# Designing an antibody Fv against a Sphingobacteriaceae CSD domain-containing protein

Target, a CSD domain-containing protein from Sphingobacteriaceae (residues unprefixed): MYTGVIKWYNPIRGFGFIAPDGGKEMVYADNQKLIGIYRRSLVVGTKVRFDLEQGQVGCQATNIVVLNMGFD

Starting Fv (heavy chain H: and light chain L:, each numbered sequentially): VH: QVQLVQSGAEVKKPGASVKVSCKAFGYTNSEDFIHWVRQAPGQGLEWVGWIFPYLDFPRYAQKFQGRVTMTRDTSISTAYMELSRLRSDDTAVYYCARMRFFGDDDSDSWGQGTMVTVSS VL: DIQMTQSPSSVSASVGDRVTIACQASQYISNSLNWYQQRPGKAPQLLIYAASNLESGVPSRFSGSGSGTDFTLTINSLQPEDFATYYCQQGNIVFFTFGGGTKLEIK

A model of the two together, with the target as the first chain:
């Protein structure tokens, strides 16, 4: 499990890039790997939790969850 | 609608570096990937990598990792590819390209190519 | 790494012929496959994107088909300007690979 920040996201193109915490290389984020209804609230700077998978597109984020403070 | 114009041909010795430029004219978008593709004489096309100019974020083919650096200057709509520790088998035409993305109305745009010759 | 295997590596044909070129991916790539034409001394030109969509300005004698791992470019009624080298190219956003090319020569 990893955490990071959305650096770019384009809902029309259906993807973005996450900068993982700890200075690791940016990873591809397919919007279809986003869990829940947070798809509409993604902006640059959004903090996320995610898994990493090595797949057909290289290393990508999966099980992406927006980290919200105090909304449970 | 986008024209890509590349820097001129280069002749280099083994061990040197080369930096090729690619300037975009017309409608330009820093959120468009700029690809670099090379072709050795008589050979096929080989993808070198891309840069995403908006984030100054490159991705390289595994073969070139550690020898290639892709950069950009968005103020002059120009991307760069630098290849170091040149070998004779790096002799090729190097193209920059804006490749079509799903949902775009624009077609592909390719630069004219830059011949890089590496000889002793 | 995804490998793209084109066949045949070359083909001789006459004006008016129908030619079929195959491309096979080493892994499932859905429809993320493009076809390029390259005439001698020129930059490549996109013909087909997303396996089957004709790029604007490309003649309708060109068509693409396939999905998954097996893809085909078909040229109906060859014209003199079609004698060129053809490349398939897989590409998602992160990683891109060209096939080895198919040279189409006049018989």
């Amino acid at each position: 499990m990893y955490t990071g920040v959305i650096k770019w996201y384009n809902p029309i193109r259906g993807f973005g890039f996450i900068a993982p915490d700890g200075g690791k290389e940016m990873v591809y984020a397919d919007n279809q790997k986003l869990i829940g209804i947070y798809r509409r609230s993604l902006v640059v700077g959004t903090k996320v939790r995610f898994d990493l998978e090595q797949g057909q597109v290289g290393c990508q984020a999966t099980n992406i969850v927006v980290l919200n403070m105090g909304f449970d | 609608q986008v024209q890509l114009v590349q820097s001129g041909a280069e002749v280099k010795k083994p061990g040197a570096s080369v930096k090729v430029s690619c300037k975009a004219f017309g409608y330009t978008n820093s959120e468009d990937f700029i690809h670099w593709v090379r072709q050795a004489p008589g050979q096929g096309l080989e993808w070198v990598g891309w840069i995403f100019p908006y984030l100054d974020f490159p991705r390289y083919a595994q073969k070139f990792q550690g020898r290639v650096t892709m950069t950009r200057d968005t103020s002059i709509s120009t991307a760069y590819m630098e290849l170091s520790r040149l070998r004779s088998d790096d002799t090729a035409v190097y193209y920059c390209a804006r490749m079509r993305f799903f949902g775009d109305d624009d077609s592909d745009s390719w630069g004219q190519g830059t011949m890089v010759t590496v000889s002793s | 790494d995804i490998q793209m295997t084109q066949s045949p590596s070359s083909v001789s044909a006459s004006v008016g012929d129908r030619v079929t070129i195959a491309c096979q991916a080493s892994q499932y790539i859905s429809n993320s496959l493009n076809w390029y034409q390259q005439r001698p001394g020129k930059a490549p030109q996109l013909l087909i994107y997303a396996a089957s969509n004709l790029e604007s300005g490309v003649p309708s004698r060109f068509s693409g088909s396939g999905s998954g791992t097996d893809f085909t470019l078909t040229i109906n009624s060859l014209q003199p300007e079609d004698f060129a080298t053809y490349y398939c190219q897989q590409g998602n956003i992160v990683f891109f690979t060209f096939g080895g090319g198919t040279k189409l020569e006049i018989k």

All structures and binding changes here were computed by a structure prediction model, and none was measured.

## Trial 1: H:E31I and H:F52W

The predicted interface for H:E31I with H:F52W was far worse than that of the starting design, the first baseline. In CDR-H1, H:E31 had rested against W8 and made a backbone hydrogen bond to R13, while H:F52 in CDR-H2 had met W8 and F17. The larger tryptophan may have crowded these rings, but the variant could not be placed reliably.

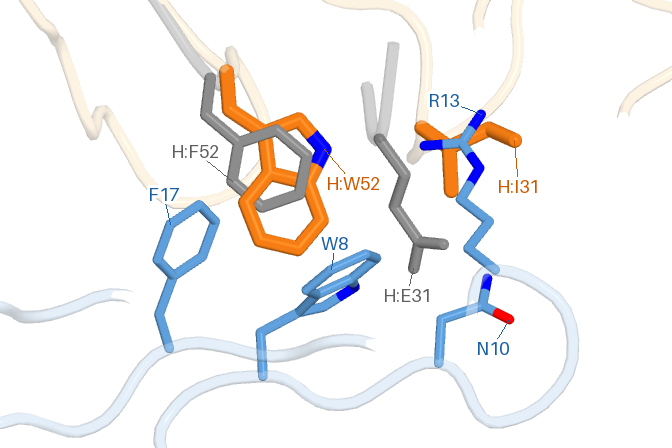
H:E31I and H:F52W laid onto the earlier pose near W8, N10, R13 and F17, with old side chains gray, new ones orange and target residues blue. In every panel, a dashed line is a polar contact in that particular model; the description keeps to bonds found in a majority of the models.

## Trial 2: H:F57L and L:N92K

With H:F57L and L:N92K, predicted affinity improved over the baseline. The smaller leucine in CDR-H2 preserved the nonpolar contacts with F17 and M26. In CDR-L3, lysine traded the asparagine's contact with V57 for a salt bridge to D30. Either change could have helped, and both were carried forward.

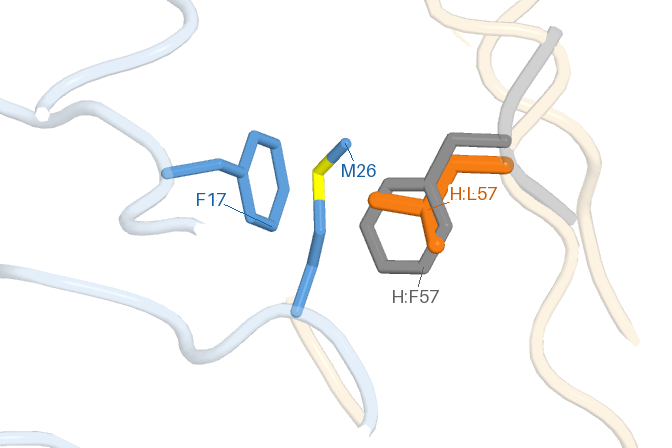
H:F57L beside target residues F17 and M26.

## Trial 3: H:L57K and L:I29R

Next came H:L57K with L:I29R, which greatly worsened modelled binding. H:L57 had lain against F17 and M26, whereas L:I29 in CDR-L1 had only grazed Q56. No dependable pose emerged, but placing a charge against two hydrophobic side chains was a plausible cost.

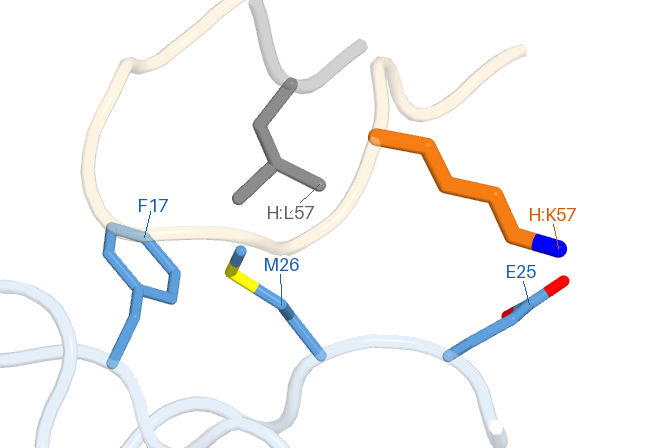
H:L57K laid onto the earlier pose near F17, E25 and M26.

## Trial 4: H:F33D, H:F52L, L:Y28I and L:V94I

For H:F33D, H:F52L, L:Y28I and L:V94I together, computed binding was much weaker. Between them, the two phenylalanines had covered W8, F15 and F17. L:V94 had met the target's Y28 and V57, and L:Y28 had brushed Q56. Removing two rings and bringing a carboxylate to an aromatic surface probably mattered most, though the new geometry was uncertain.

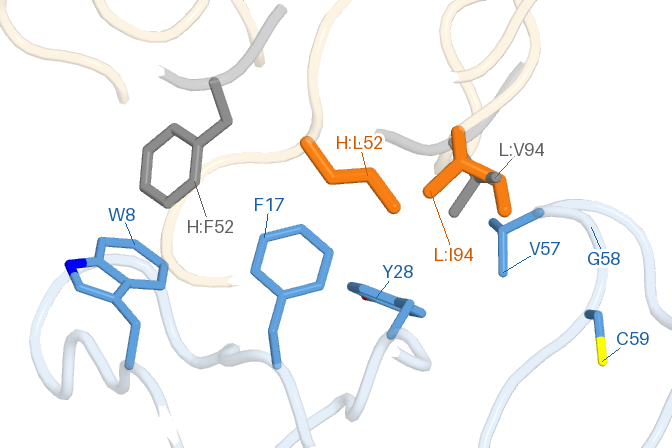
H:F52L and L:V94I laid onto the earlier pose near W8, F17, Y28 and V57.

## Trial 5: H:E31D, H:F101L, H:F102K and L:V94L

The combination of H:E31D, H:F101L, H:F102K and L:V94L was predicted to improve binding. H:D31 lost a hydrogen bond to W8 but kept its packing there and its backbone bond to R13. In CDR-H3, H:L101 still met R13 and F15, and H:K102 skimmed I12 and R13, where phenylalanine had made no lasting contact.

The longer L:L94 kept Y28, left V57 and reached F15 and F17, while neighboring L:I93 exchanged F15 for V57. Fuller coverage of the aromatic surface may explain the gain, although no substitution was isolated. All four entered the baseline.

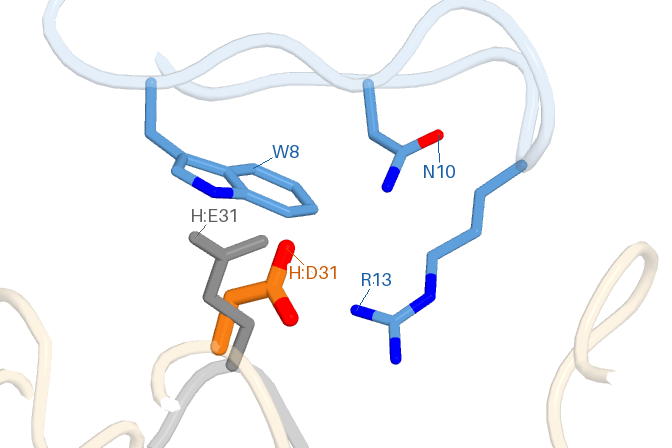
H:E31D beside W8, N10 and R13.

## Trial 6: H:F33W and H:F52Y

The modelled interface for H:F33W with H:F52Y ranked far below the baseline. Both phenylalanines had touched F17, with H:F33 also on F15 and H:F52 on W8. The replacements were aromatic too, yet gave no reliable pose, suggesting little room for a larger ring or an added hydroxyl.

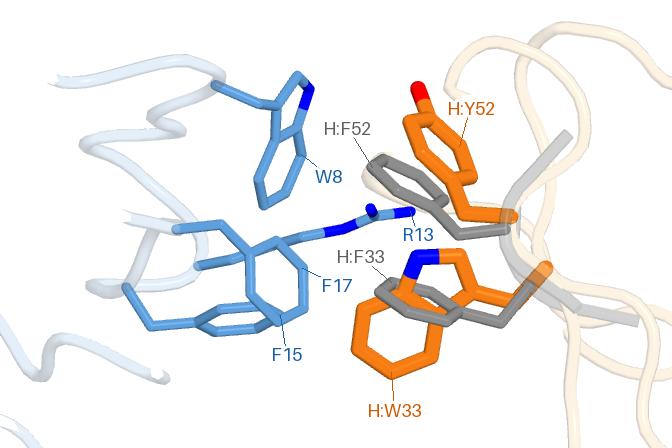
H:F33W and H:F52Y laid onto the earlier pose near W8, R13, F15 and F17.

## Trial 7: H:F33I, H:G103L, L:L94V and L:F95Y

Predicted affinity fell sharply with H:F33I, H:G103L, L:L94V and L:F95Y. H:F33 and L:L94 had shared F15 and F17, L:F95 had covered V57 and G58, and H:G103 had grazed I12. Shrinking two partners of the same rings may have loosened the fit, but the variant's placement was too uncertain to tell.

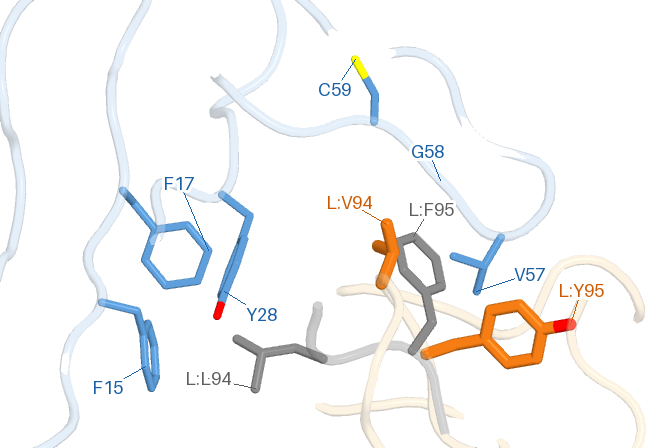
L:L94V and L:F95Y laid onto the earlier pose near F15, F17, Y28, V57 and G58.

## Trial 8: H:N29S and H:P53I

The pair H:N29S and H:P53I left modelled binding about the same. These positions, in CDR-H1 and CDR-H2, made no persistent contact with the target before or after, which probably explains their tolerance. Neither substitution was kept.

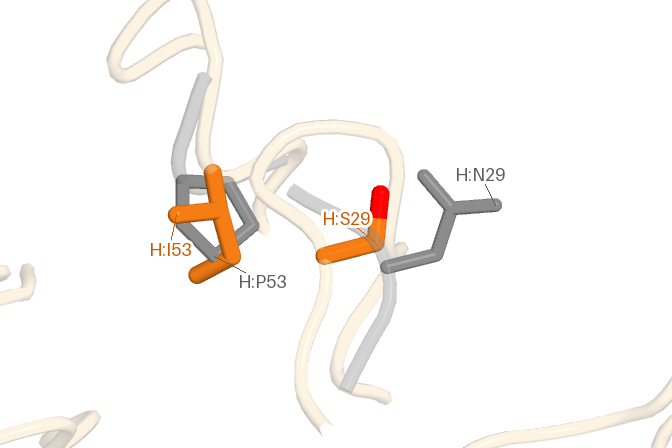
H:N29S and H:P53I, with no target residue close enough to be drawn.

## Trial 9: H:Y54E and H:M99L

Weaker binding was computed for H:Y54E with H:M99L. Glutamate still lay against W8, as tyrosine had, and H:99 in CDR-H3 made no steady contact in either form. The pose shifted: H:F52 gained F15 and H:K102 formed a salt bridge to D30, but H:L101 lost R13, L:I93 lost V57 and L:L94 lost F15. The new contacts apparently did not repay the lost packing.

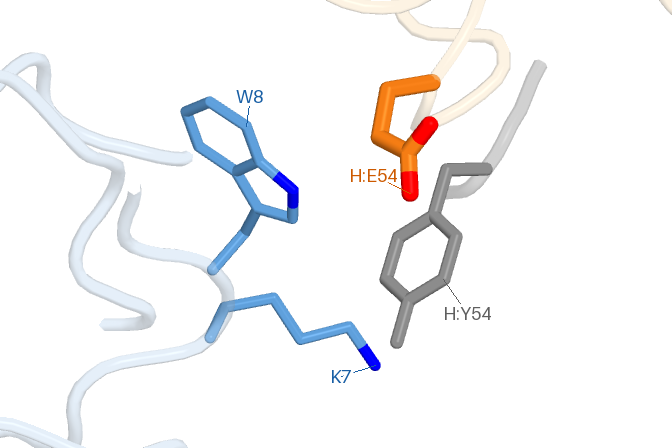
H:Y54E beside K7 and W8.

## Trial 10: H:F33E, H:K102R, H:D104L and L:F95R

Together, H:F33E, H:K102R, H:D104L and L:F95R were predicted to impair binding severely. Charges replaced the rings that had met F15 and F17 (H:F33) and V57 and G58 (L:F95). Leucine could not preserve H:D104's salt bridge to R13, while the peripheral H:102 stayed positive. Without a trustworthy pose, these possible costs could not be separated.

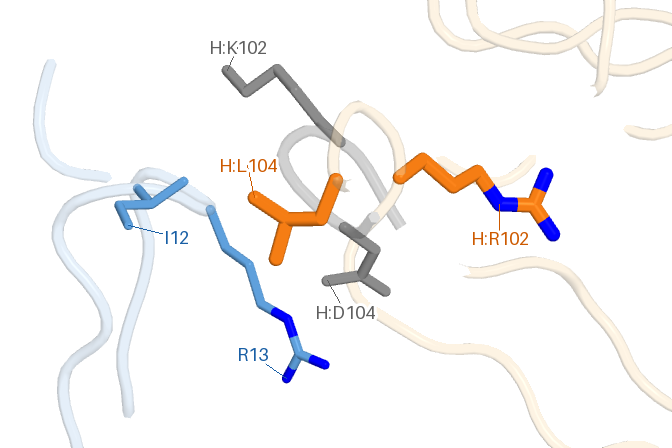
H:K102R and H:D104L laid onto the earlier pose near I12 and R13.

## Trial 11: H:D56G, H:L101F, L:L94V and L:F95P

The predicted interface for H:D56G, H:L101F, L:L94V and L:F95P was worse than the baseline's. In a shifted pose, H:F101 kept F15 but left R13 for Y28, Q56 and V57. L:V94 gave up its aromatic partners for V57 and a backbone hydrogen bond with G55. L:P95 lost V57 and G58, and H:56 remained without steady contact.

H:D31 gained polar links to N10 and R13, and H:F33 reached V57. However, H:W50, H:L55 and H:L57 lost F17, K7 and M26, respectively, so the rearrangement seemed to come at the expense of CDR-H2.

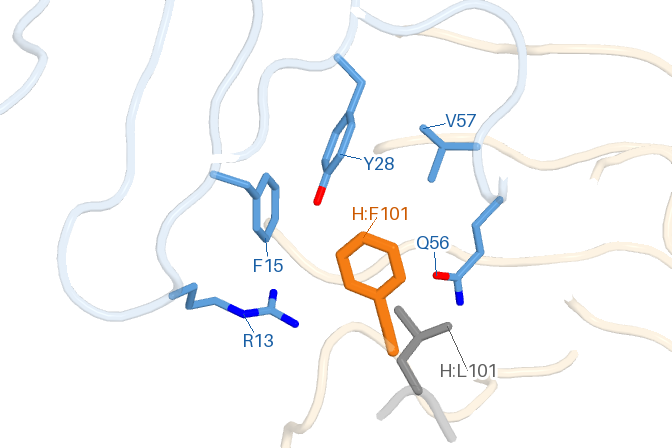
H:L101F near R13, F15, Y28, Q56 and V57, with the old binder laid onto the new pose.

## Trial 12: H:Y54E and H:R100P

With H:Y54E and H:R100P, expected affinity was greatly diminished. H:Y54 had leaned on W8, while H:R100 had no regular target partner. The variant found no convincing pose, and the drop exceeded that in trial 9, perhaps because proline distorted CDR-H3 next to H:L101.

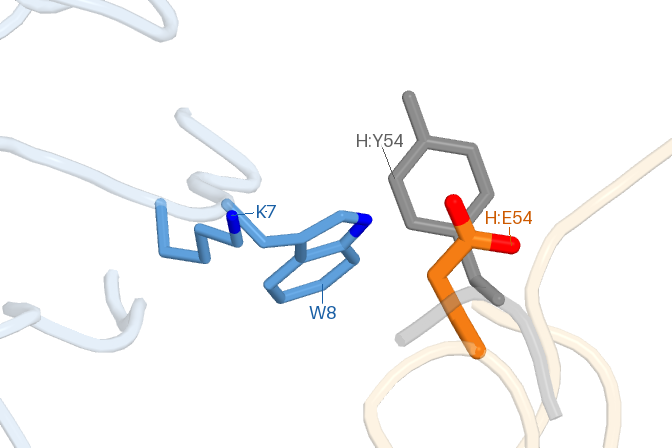
H:Y54E with target residues K7 and W8.

## Trial 13: H:L55E, L:Q27L, L:I93F and L:F95W

This trial combined H:L55E, L:Q27L, L:I93F and L:F95W, which made modelled binding far worse. H:L55 had nestled among K7, W8, F17 and M26, a largely nonpolar site where a carboxylate could be costly. L:Q27 had met Q56. L:I93 and L:F95 had both fitted against V57 and G58, where added bulk might clash. No reliable pose was available to check either idea.

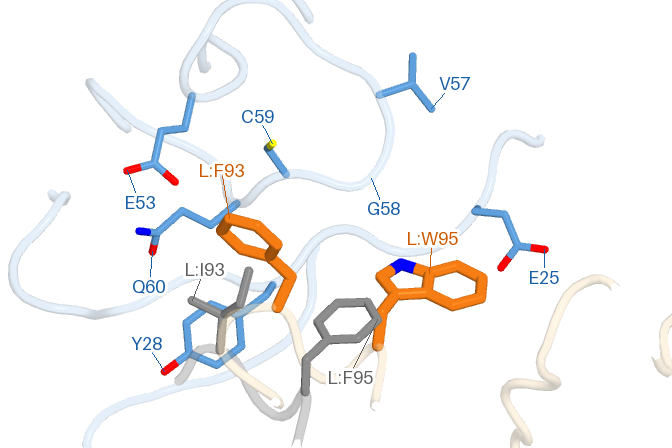
L:I93F and L:F95W near Y28, V57, G58, C59 and Q60.

## Trial 14: H:F33S and L:I93L

Much weaker binding was computed for H:F33S with L:I93L. Serine lost the contacts with F15 and F17, whereas L:L93 kept Y28 and V57 and exchanged G58 for Q60. H:F52 picked up F15, H:R59 reached F17 and H:Y54 hydrogen-bonded to R13. Meanwhile, H:D31 lost W8 and R13, and H:D32 lost its salt bridge to R13. This release of CDR-H1 made the missing ring the likelier cause.

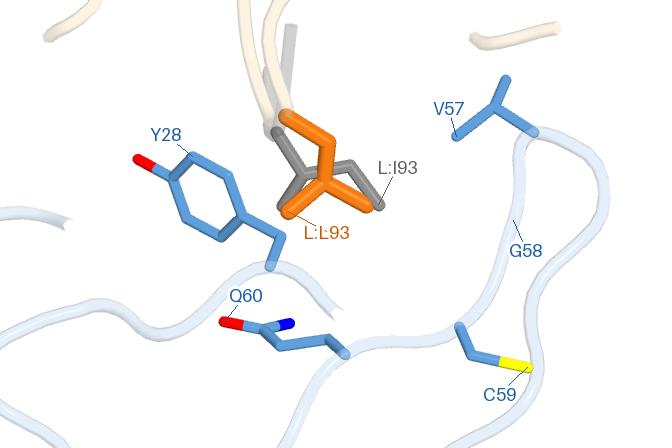
L:I93L beside Y28, V57, G58, C59 and Q60.

## Trial 15: H:F52I, H:L101Q, H:K102E and H:G103V

The set H:F52I, H:L101Q, H:K102E and H:G103V was predicted to weaken binding greatly. It removed a ring from beside W8 and F17 and made H:101, a partner of R13 and F15, polar. It also reversed a charge and added bulk at two positions that had only brushed the target near I12. Lost hydrophobic packing was a reasonable explanation, though the new contacts were unresolved.

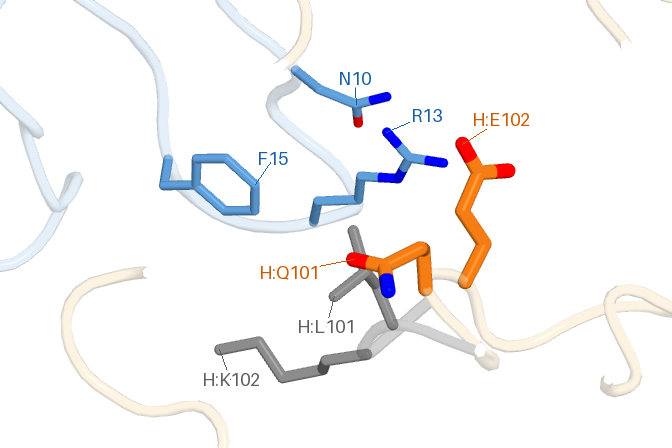
H:L101Q and H:K102E laid onto the earlier pose near N10, R13 and F15.

## Trial 16: H:D31N, H:F52L, H:Y54F and L:L94Y

The computed interface for H:D31N, H:F52L, H:Y54F and L:L94Y was far poorer than the baseline's. All three heavy-chain positions had touched W8, and L:L94 had fitted against F15, F17 and Y28. The pose was uncertain, so disturbed packing around W8 and an oversized tyrosine both remained possible causes.

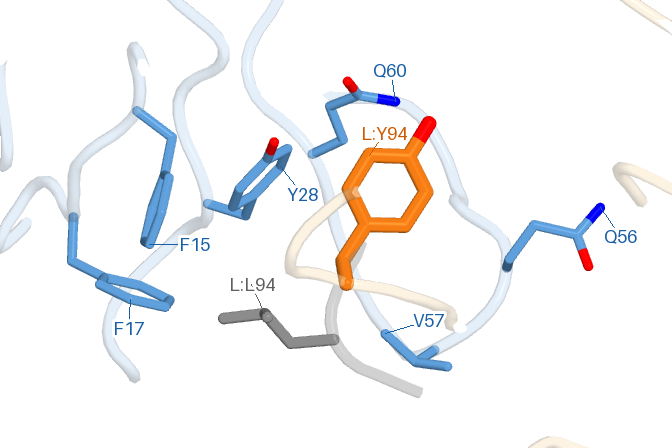
L:L94Y near F15, F17, Y28 and V57.

## Trial 17: H:P53I and H:Y54E

Predicted affinity dropped steeply with H:P53I and H:Y54E. H:53 still made no steady contact, and glutamate only grazed W8, where tyrosine had packed. H:D31 gained a salt bridge to R13, but L:I93 lost V57 and L:F95 lost G58. Since H:P53I had been tolerated in trial 8, H:Y54E was the stronger suspect, although the two may have acted together.

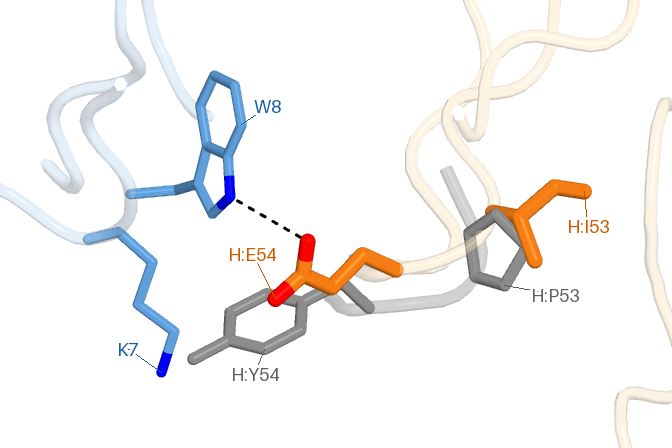
H:Y54E and H:P53I, shown with K7 and W8.

## The final design and what the target wants

The best design was that of trial 5, predicted to bind far better than the start, with moderate confidence in its interface. It carried H:E31D, H:F57L, H:F101L, H:F102K, L:N92K and L:V94L.

Final sequence: VH: QVQLVQSGAEVKKPGASVKVSCKAFGYTNSDDFIHWVRQAPGQGLEWVGWIFPYLDLPRYAQKFQGRVTMTRDTSISTAYMELSRLRSDDTAVYYCARMRLKGDDDSDSWGQGTMVTVSS VL: DIQMTQSPSSVSASVGDRVTIACQASQYISNSLNWYQQRPGKAPQLLIYAASNLESGVPSRFSGSGSGTDFTLTINSLQPEDFATYYCQQGKILFFTFGGGTKLEIK

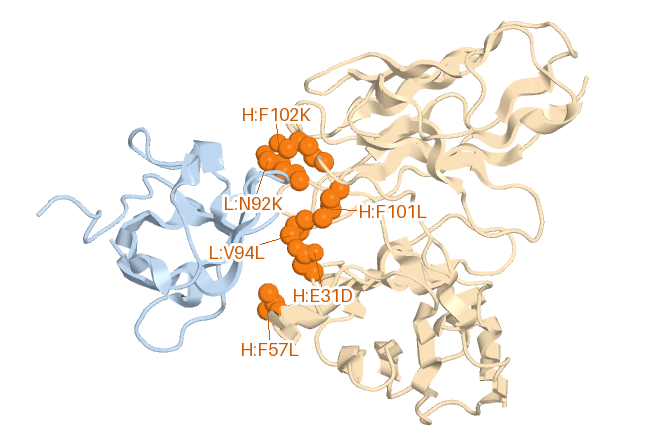
The final complex, with the target pale blue, the binder pale orange and side chains that differ from the start as orange spheres.

The predictions favored a closely fitted hydrophobic cover over W8, F15, F17 and Y28. It came from aromatic rings at H:33, H:50, H:52 and H:54, and leucines at H:55, H:57, H:101 and L:94. Nonpolar L:I93 and L:F95 extended it over V57 and G58. Acidic residues suited R13, which formed salt bridges with H:D32 and H:D104 as well as a hydrogen bond with the backbone of H:D31. The L:K92 salt bridge from trial 2 was not among the final contacts.

The predictions also favored keeping phenylalanine at H:33 and H:52. Every variant that replaced either fared far worse, even with another aromatic residue, although none was a single substitution. With the same caveat, they argued against putting charges at the packing positions H:33, H:54, H:55, H:57 and L:95, and against proline at H:100 or L:95.